The target is a bacterial protein containing an SCP2 domain, a fold commonly associated with lipid binding.

Target sequence: MSELTARDVIMRMPEAFQPDKAQGVNATIQYSLTGEGGGDWYIVIAEGTCSVHEGRAEKADVTLTMDARDFVDIATGKLDAMKAFMSGKLKVSGNMMLATRLTSFFRMG

The site is a largely helical surface near the target's C-terminus, where exposed methionines lie among charged and polar side chains. The binder is a nanobody (VHH), numbered sequentially along its chain rather than by an antibody scheme.

Starting nanobody: QVQLQESGGGLVQAGGSLRLSCAASGSLSSFYFWTWYRQAPGKQREWVATMSSDDPPLYASSVEGRFTLSRDNAKNTVYLQMNSLKPEDTAVYYCNLQQGGTQYWGQGTQVTVSS

Backbone model:
Amino acid sequence: MSELTARDVIMRMPEAFQPDKAQGVNATIQYSLTGEGGGDWYIVIAEGTCSVHEGRAEKADVTLTMDARDFVDIATGKLDAMKAFMSGKLKVSGNMMLATRLTSFFRMG
Amino acid sequence: QVQLQESGGGLVQAGGSLRLSCAASGSLSSFYFWTWYRQAPGKQREWVATMSSDDPPLYASSVEGRFTLSRDNAKNTVYLQMNSLKPEDTAVYYCNLQQGGTQYWGQGTQVTVSS
Repeated sequence: MSELTARDVIMRMPEAFQPDKAQGVNATIQYSLTGEGGGDWYIVIAEGTCSVHEGRAEKADVTLTMDARDFVDIATGKLDAMKAFMSGKLKVSGNMMLATRLTSFFRMG
Repeated sequence: QVQLQESGGGLVQAGGSLRLSCAASGSLSSFYFWTWYRQAPGKQREWVATMSSDDPPLYASSVEGRFTLSRDNAKNTVYLQMNSLKPEDTAVYYCNLQQGGTQYWGQGTQVTVSS
């Protein structure tokens, strides 16, 4: 099995999206991933759909900043998202409540 | 199964203090997070403060320096000491416990700060 990259994970997020878990959510989520394999992507959740876009959004409801490898570890269950936040590995700007719900919107794996 | 009961809310004048309590009944795991959120009328619920079983508290910038989160492990209770209260602190305050991938919520306690 080849190693997952941050790009692999984020580009697959629309396929993993669970509309029933995100009912009523209309939000733009900016990912600012640092380090090797990093970059900027944003996710738009609207009307039960999810799309991914490369680059920086004009306006984001929440911005998540972390090392790209930590992002992959969170997405694969190797690192708890709240523990990452408490330790400073995950920085959150904006809607913190939305940020705590994000992992529930997407199927793990 | 964990149930949470908040208490300590009420009416207070600006500049005053209140201490909120949140008591957990049931089994706490070895690693958990206590969080307070608040929701003012017509606004989205916002994060106030969090502590873990192992980590010191973190606070939202709007309350840092005025609010203090602490716990009494013998009573499975977390406290939010709120000093120098402002009218904009008026909200229903909700206790949240997260352990084992599950979140538990209290029913909330009203805090009203009059000018």

At the start, the nanobody's CDR1 and CDR2 loops gather around target M82, K83 and M86. Its framework residues Y37, R45 and W105 meet target M97, while W47 rests against target F85 and M96.

All structures and binding effects here are predicted by computation, not measured in a laboratory. Each step edits the parent sequence, meaning the best design so far, and is judged against it.

## Step 1: S52G and D54S

Q: Does binding to the target get worse or better with S52G and D54S, both in CDR2?

A: Worse, by prediction. In the parent, S52 only grazes target M86, and D54 only grazes target K83. The variant cannot be placed reliably on the target, so its contacts are unknown. Added flexibility or the loss of a negative charge near the lysine might matter, but the edits cannot be separated. Neither is kept.

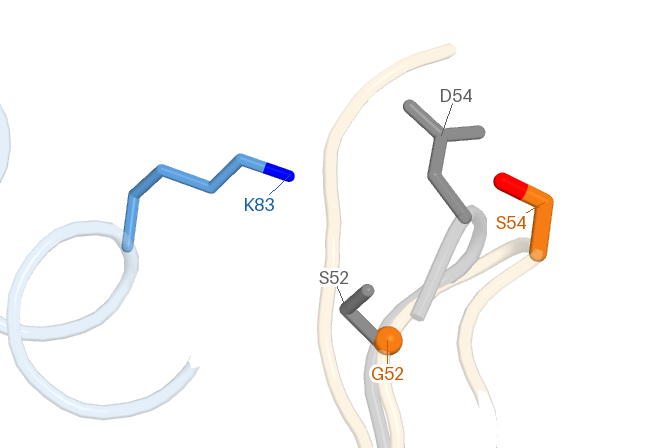
S52G and D54S near target K83, with the variant laid onto the parent's pose, old side chains grey, new ones orange and target residues blue. In every panel, a dashed line is a polar contact in that particular model; the text goes by what most predictions agree on, which may be fewer bonds.

## Step 2: P56T

Q: Does the P56T variant bind the target more tightly than the parent sequence does?

A: No, it is predicted to bind less tightly. P56 in CDR2 makes only glancing contact with target M86, yet with threonine no dependable binding arrangement emerges. Proline restricts the backbone, so this version of the loop may rely on it for shape. The parent stays.

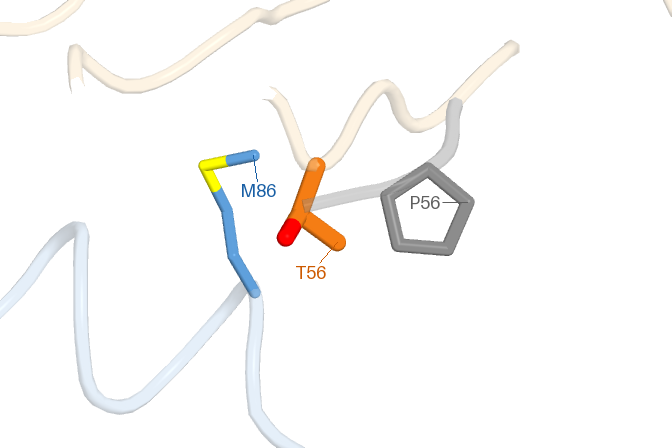
P56T beside target M86.

## Step 3: F31R and D55Q

Q: What is the predicted effect of F31R with D55Q on binding?

A: Negative. In the parent, F31 in CDR1 lies against target K83, while D55 in CDR2 forms a salt bridge with that lysine and leans on target M86. The variant's position is uncertain. Adding a positive charge and removing a negative one beside a lysine is plausibly unfavourable, though neither edit is tested alone. Both are dropped.

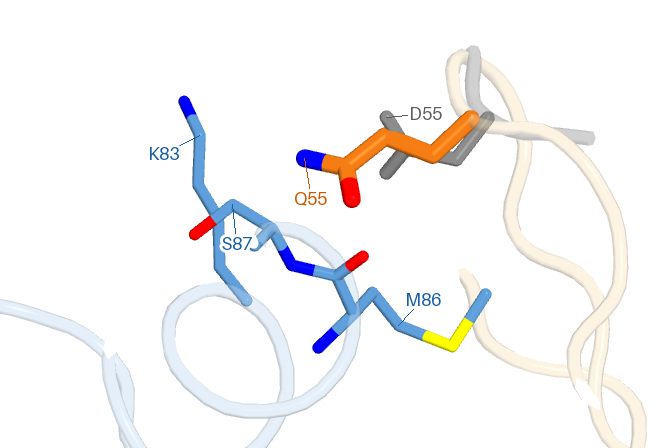
D55Q with target K83, M86 and S87.

## Step 4: F33V and D55A

Q: Do F33V and D55A together favour binding or disfavour it?

A: They disfavour it, according to the model. The ring of F33 in CDR1 spans target M82, K83 and M86, an area valine is probably too small to cover. Alanine also cannot make the salt bridge of D55. With no reliable pose for the variant, the cost cannot be assigned to either edit, and the parent stays.

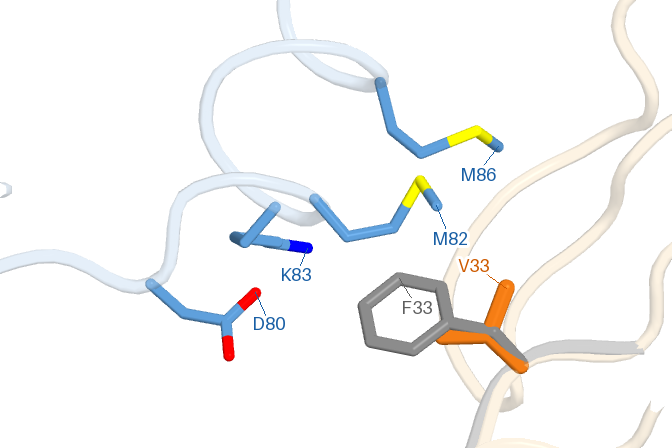
F33V laid onto the parent's pose, with target D80, M82, K83 and M86.

## Step 5: S52Y

Q: Is binding to the target diminished in the S52Y variant?

A: Yes, the prediction is that it is diminished. The small serine just brushes target M86, and with tyrosine the nanobody has no well-defined placement. A large ring may not fit this part of CDR2. The edit is discarded.

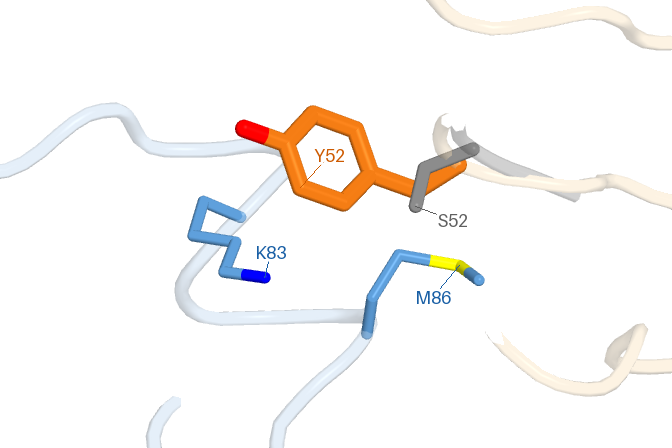
S52Y laid onto the parent's pose, near target K83 and M86.

## Step 6: D55G

Q: Does binding get worse or better with D55G?

A: Better, the model suggests. The salt bridge from D55 to target K83 goes, as does its contact with target M86, and glycine makes no consistent contact in return. The contacts therefore do not explain the gain. Glycine may permit a backbone shape that aspartate, glutamine and alanine reach less easily. The salt bridge appears dispensable, so its loss need not be what hurts in steps 3 and 4. D55G joins the parent sequence.

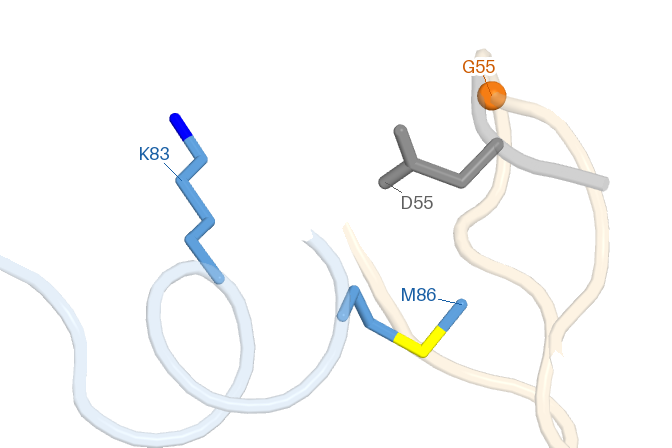
D55G with target K83 and M86.

## Step 7: P56T and L58G

Q: Does the variant with P56T and L58G bind more tightly than the parent sequence does?

A: Yes, more tightly, as modelled. T56 skims target M86 much as proline does, while G58 gives up leucine's hold on target F85 and M86, keeping only a faint touch on the methionine.

The gains lie elsewhere. Nanobody F31 shifts from target K83 to D80, F33 also reaches D80, and nanobody D54 forms a salt bridge with K83. This suggests that a looser CDR2 lets the binder settle differently. P56T is unfavourable in step 2, but here it has G55 and G58 nearby, so context seems to matter. Both edits are carried forward.

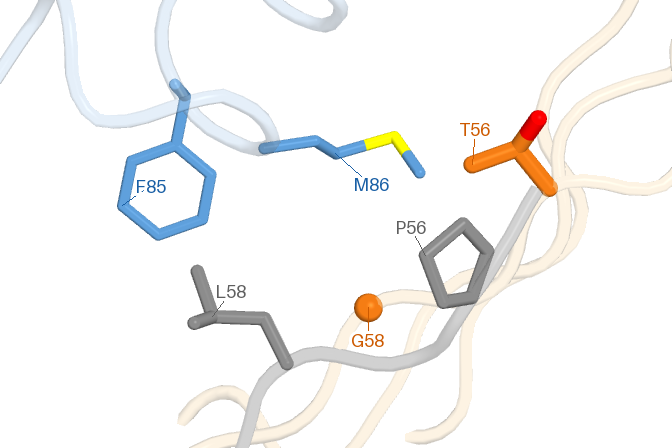
L58G and P56T with target F85 and M86.

## Step 8: F33H

Q: What is the computed effect of F33H on binding?

A: Positive. F33 lies against target D80, M82, K83 and M86. Histidine lets go of K83 and M86, stays against D80 and M82, and adds a hydrogen bond to D80. A compact polar ring probably suits this spot because it can both cover the methionine and give the aspartate a partner, which phenylalanine cannot. H33 enters the parent sequence.

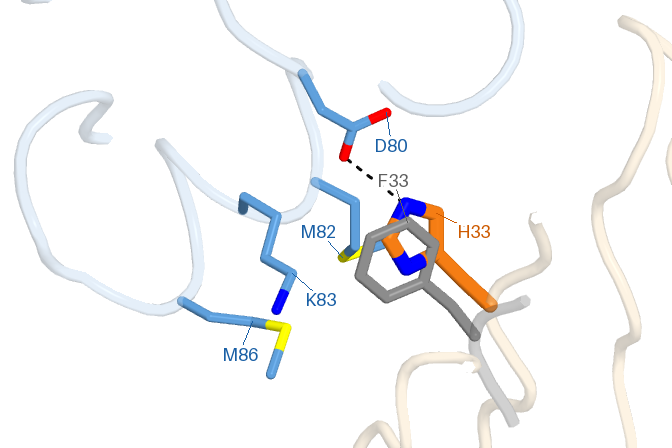
F33H among target D80, M82, K83 and M86.

## Step 9: P57T and G101D

Q: Do P57T and G101D favour binding or disfavour it?

A: They are predicted to favour it. In CDR2, T57 is as marginal to target M86 as the proline it replaces. In CDR3, D101 settles against target S104, which glycine hardly reaches, and nanobody H33 regains contact with target K83. Fuller CDR3 contact, a freer CDR2 or both could be responsible. The pair is kept.

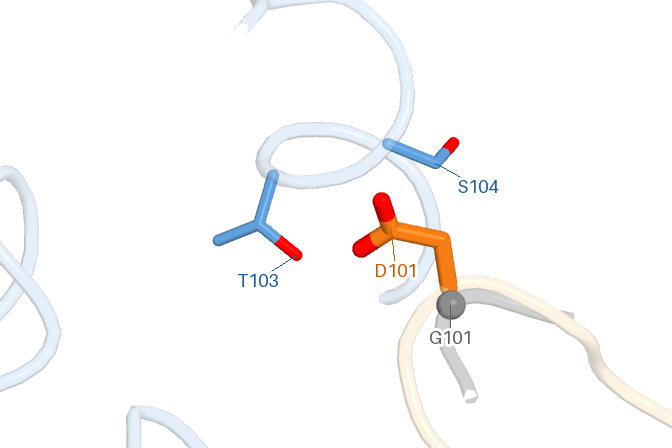
G101D beside target T103 and S104.

## Step 10: F31Y and T57E

Q: Is binding diminished in the variant with F31Y and T57E?

A: No, it is expected to be about the same. Y31 keeps the ring against target D80 and adds a hydrogen bond to it, while E57, like threonine, only grazes target M86. The new bond may merely replace one to water, or the edits may offset each other. The parent is unchanged.

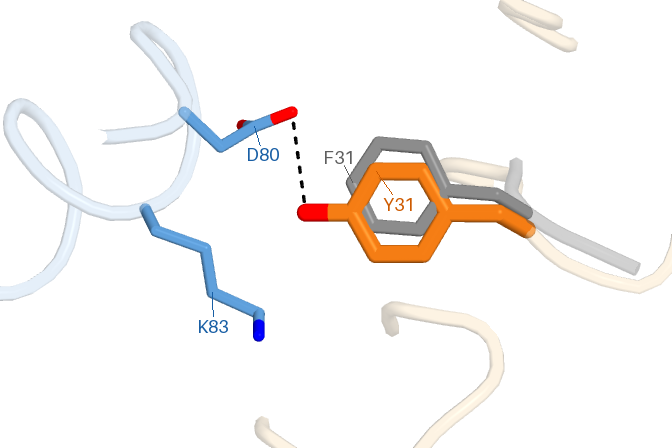
F31Y with target D80 and K83.

## Step 11: F31V and H33Y

Q: Does binding get worse or better with F31V and H33Y?

A: Far worse, by prediction. V31 loses the contact that phenylalanine makes with target D80. Y33 preserves histidine's hydrogen bond to D80 and its contacts with D80, M82 and K83, and also reaches target M86. That bond is evidently not enough. The missing ring at 31 or the extra bulk at 33 may be the cause, and neither edit is kept.

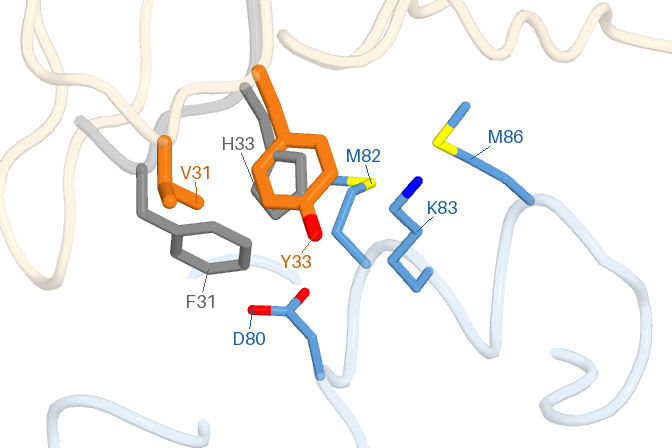
H33Y and F31V with target D80, M82, K83 and M86.

## Step 12: S52R and T57W

Q: Does the variant with S52R and T57W bind more tightly than the parent sequence does?

A: No, it is modelled as binding much less tightly. In this parent, S52 sits against target K83 and T57 lies at the fringe of target M86. The variant cannot be positioned with confidence. Both edits add bulk to CDR2, and arginine would bring positive charge near the lysine, so crowding or repulsion is plausible. The parent stays.

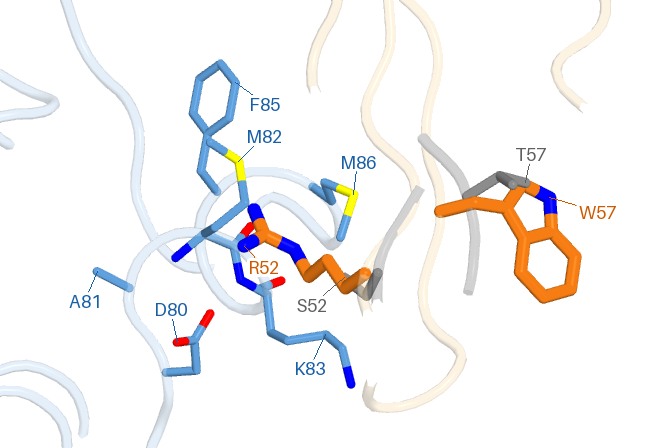
S52R and T57W laid onto the parent's pose, with target residues including D80, K83, F85 and M86.

## Step 13: G58R

Q: What is the predicted effect of G58R on binding?

A: Strongly negative. Where glycine scarcely meets target M86, arginine lies against F85 and M86 and hydrogen-bonds to the F85 backbone. Nanobody T56 also gains contact with M86. However, nanobody H33 no longer rests against target D80, and D101 comes away from target S104. A long side chain here may shift the whole binder, trading distant contacts for local ones. G58 is retained.

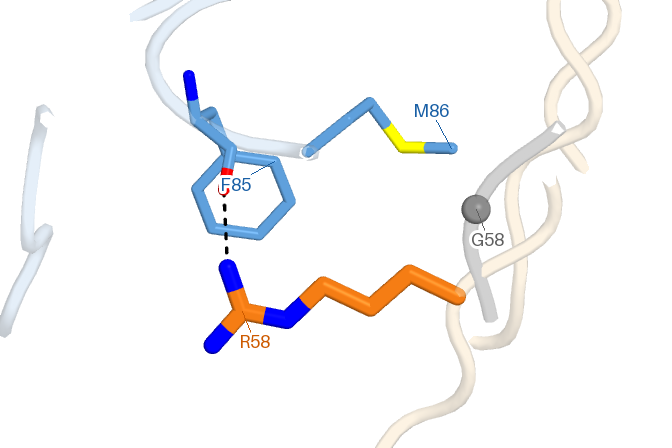
G58R with target F85 and M86.

## Step 14: S52E and D101N

Q: Do S52E and D101N favour binding or disfavour it?

A: They strongly disfavour it in the model. E52 keeps serine's contact with target K83 and adds M86, but puts its negative charge close to target D80. Nanobody H33 loses its contact with K83. N101 stays against target S104 and gains a hydrogen bond to target T103. Repulsion at 52 is a reasonable suspect, though it is not isolated. Both edits are dropped.

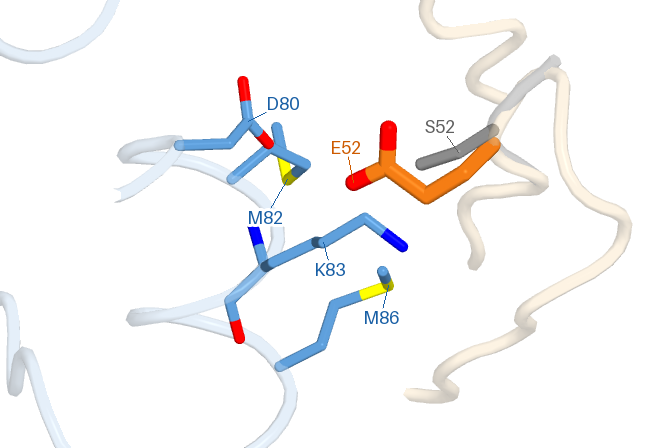
S52E among target D80, M82, K83 and M86.

## Step 15: H33V and T50V

Q: Is binding diminished in the variant with H33V and T50V?

A: Yes, greatly diminished, as computed. In the parent, H33 hydrogen-bonds to target D80 and covers M82 and K83, while T50 in CDR2 touches target M82 and M86. No trustworthy pose is found for the variant. Valine removes the ring and its bonding ability at 33, and at 50 it keeps threonine's shape but lacks the hydroxyl. Either loss could count, and the parent stays.

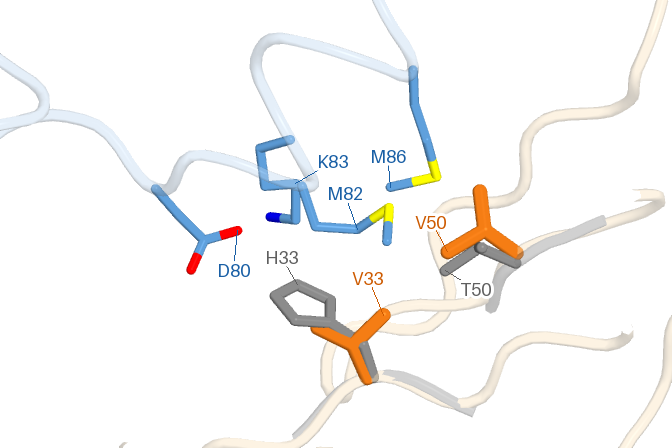
T50V and H33V laid onto the parent's pose, with target D80, M82, K83 and M86.

## Step 16: H33Q and T56S

Q: Does binding get worse or better with H33Q and T56S?

A: Much worse, the model indicates. The parent has H33 bonded to target D80 and T56 against target K83, whereas the variant's placement is unresolved. Glutamine can donate a hydrogen bond but lacks a rigid ring, and serine lacks threonine's methyl group. Either could loosen the fit, and neither is kept.

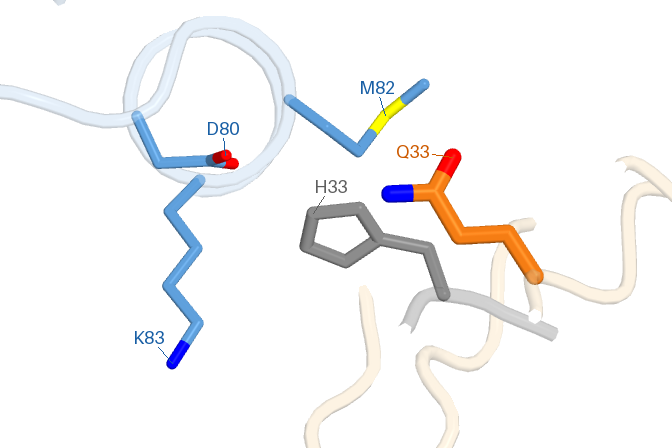
H33Q with target D80, M82 and K83.

## Step 17: H33F and D101S

Q: Does the variant with H33F and D101S bind more tightly than the parent sequence does?

A: No, less tightly, by prediction. F33 covers target D80, M82 and K83 and extends to M86, but the hydrogen bond to D80 is gone. S101 loses aspartate's contact with target S104. The result agrees with steps 8 and 9, although it cannot apportion the loss. The parent is unchanged.

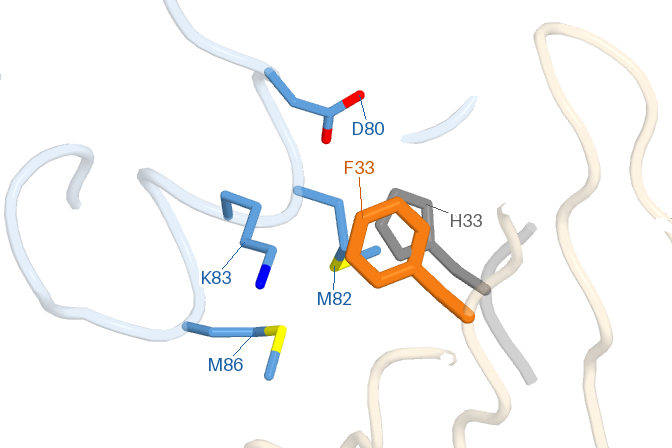
H33F among target D80, M82, K83 and M86.

## Step 18: T56W and Q103M

Q: What is the expected effect of T56W with Q103M on binding?

A: Negative. W56 lies against target K83 as threonine does, gaining no new partner for its size. In CDR3, Q103 hydrogen-bonds to both the side chain and the backbone of target T100, whereas methionine merely touches that residue. Nanobody D101 also loses contact with target S104. A weaker CDR3 anchor is plausible, but tryptophan may contribute. Neither edit is kept.

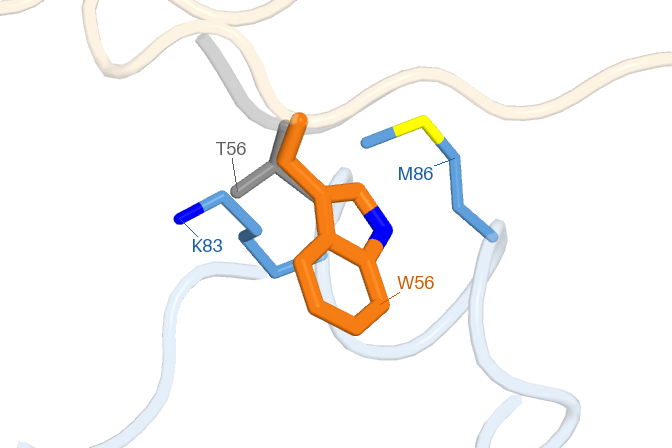
T56W with target K83 and M86.

## The resulting design

The best design overall comes from step 9 and carries F33H, D55G, P56T, P57T, L58G and G101D. It is predicted to bind far better than the starting nanobody, with a confidently modelled interface.

Final nanobody: QVQLQESGGGLVQAGGSLRLSCAASGSLSSFYHWTWYRQAPGKQREWVATMSSDGTTGYASSVEGRFTLSRDNAKNTVYLQMNSLKPEDTAVYYCNLQQGDTQYWGQGTQVTVSS

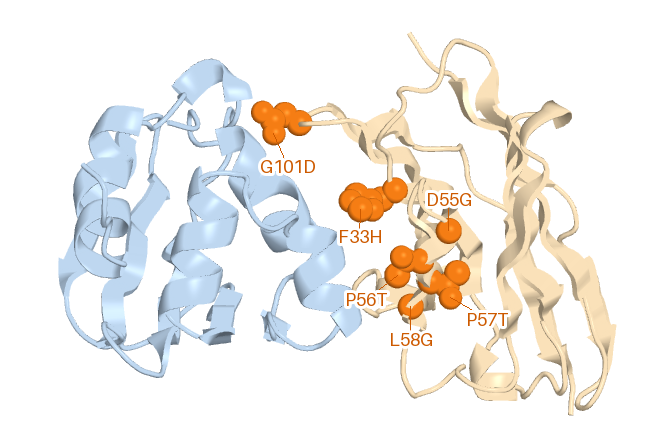
The whole final complex, with the target pale blue, the binder pale orange and side chains that differ from the start as orange spheres.

## What this target wants from a binder

Around target D80, M82 and K83, the predictions favour a compact, hydrogen-bonding ring at binder position 33, where histidine has the support of a single-edit comparison. They also appear to favour an aromatic ring at 31, either phenylalanine or tyrosine.

In CDR2, they favour mostly small side chains: T50 against target M82 and M86, S52 and T56 against target K83, and glycine at 55 and 58. D54 supplies the salt bridge to K83. In CDR3, they favour polar residues, with D101 against target S104 and Q103 bonded to target T100, though both are judged only from paired edits. Framework Y37, R45 and W105 cover target M97, and W47 covers target F85 and M96; no step tests alternatives there.

The predictions argue against larger residues at binder position 52, whatever their charge, and against arginine at 58. Less directly, they argue against removing the ring at 31 or 33. They favour the fit of the whole binder over any added local contact, since variants that gain a hydrogen bond can still be predicted to bind far worse.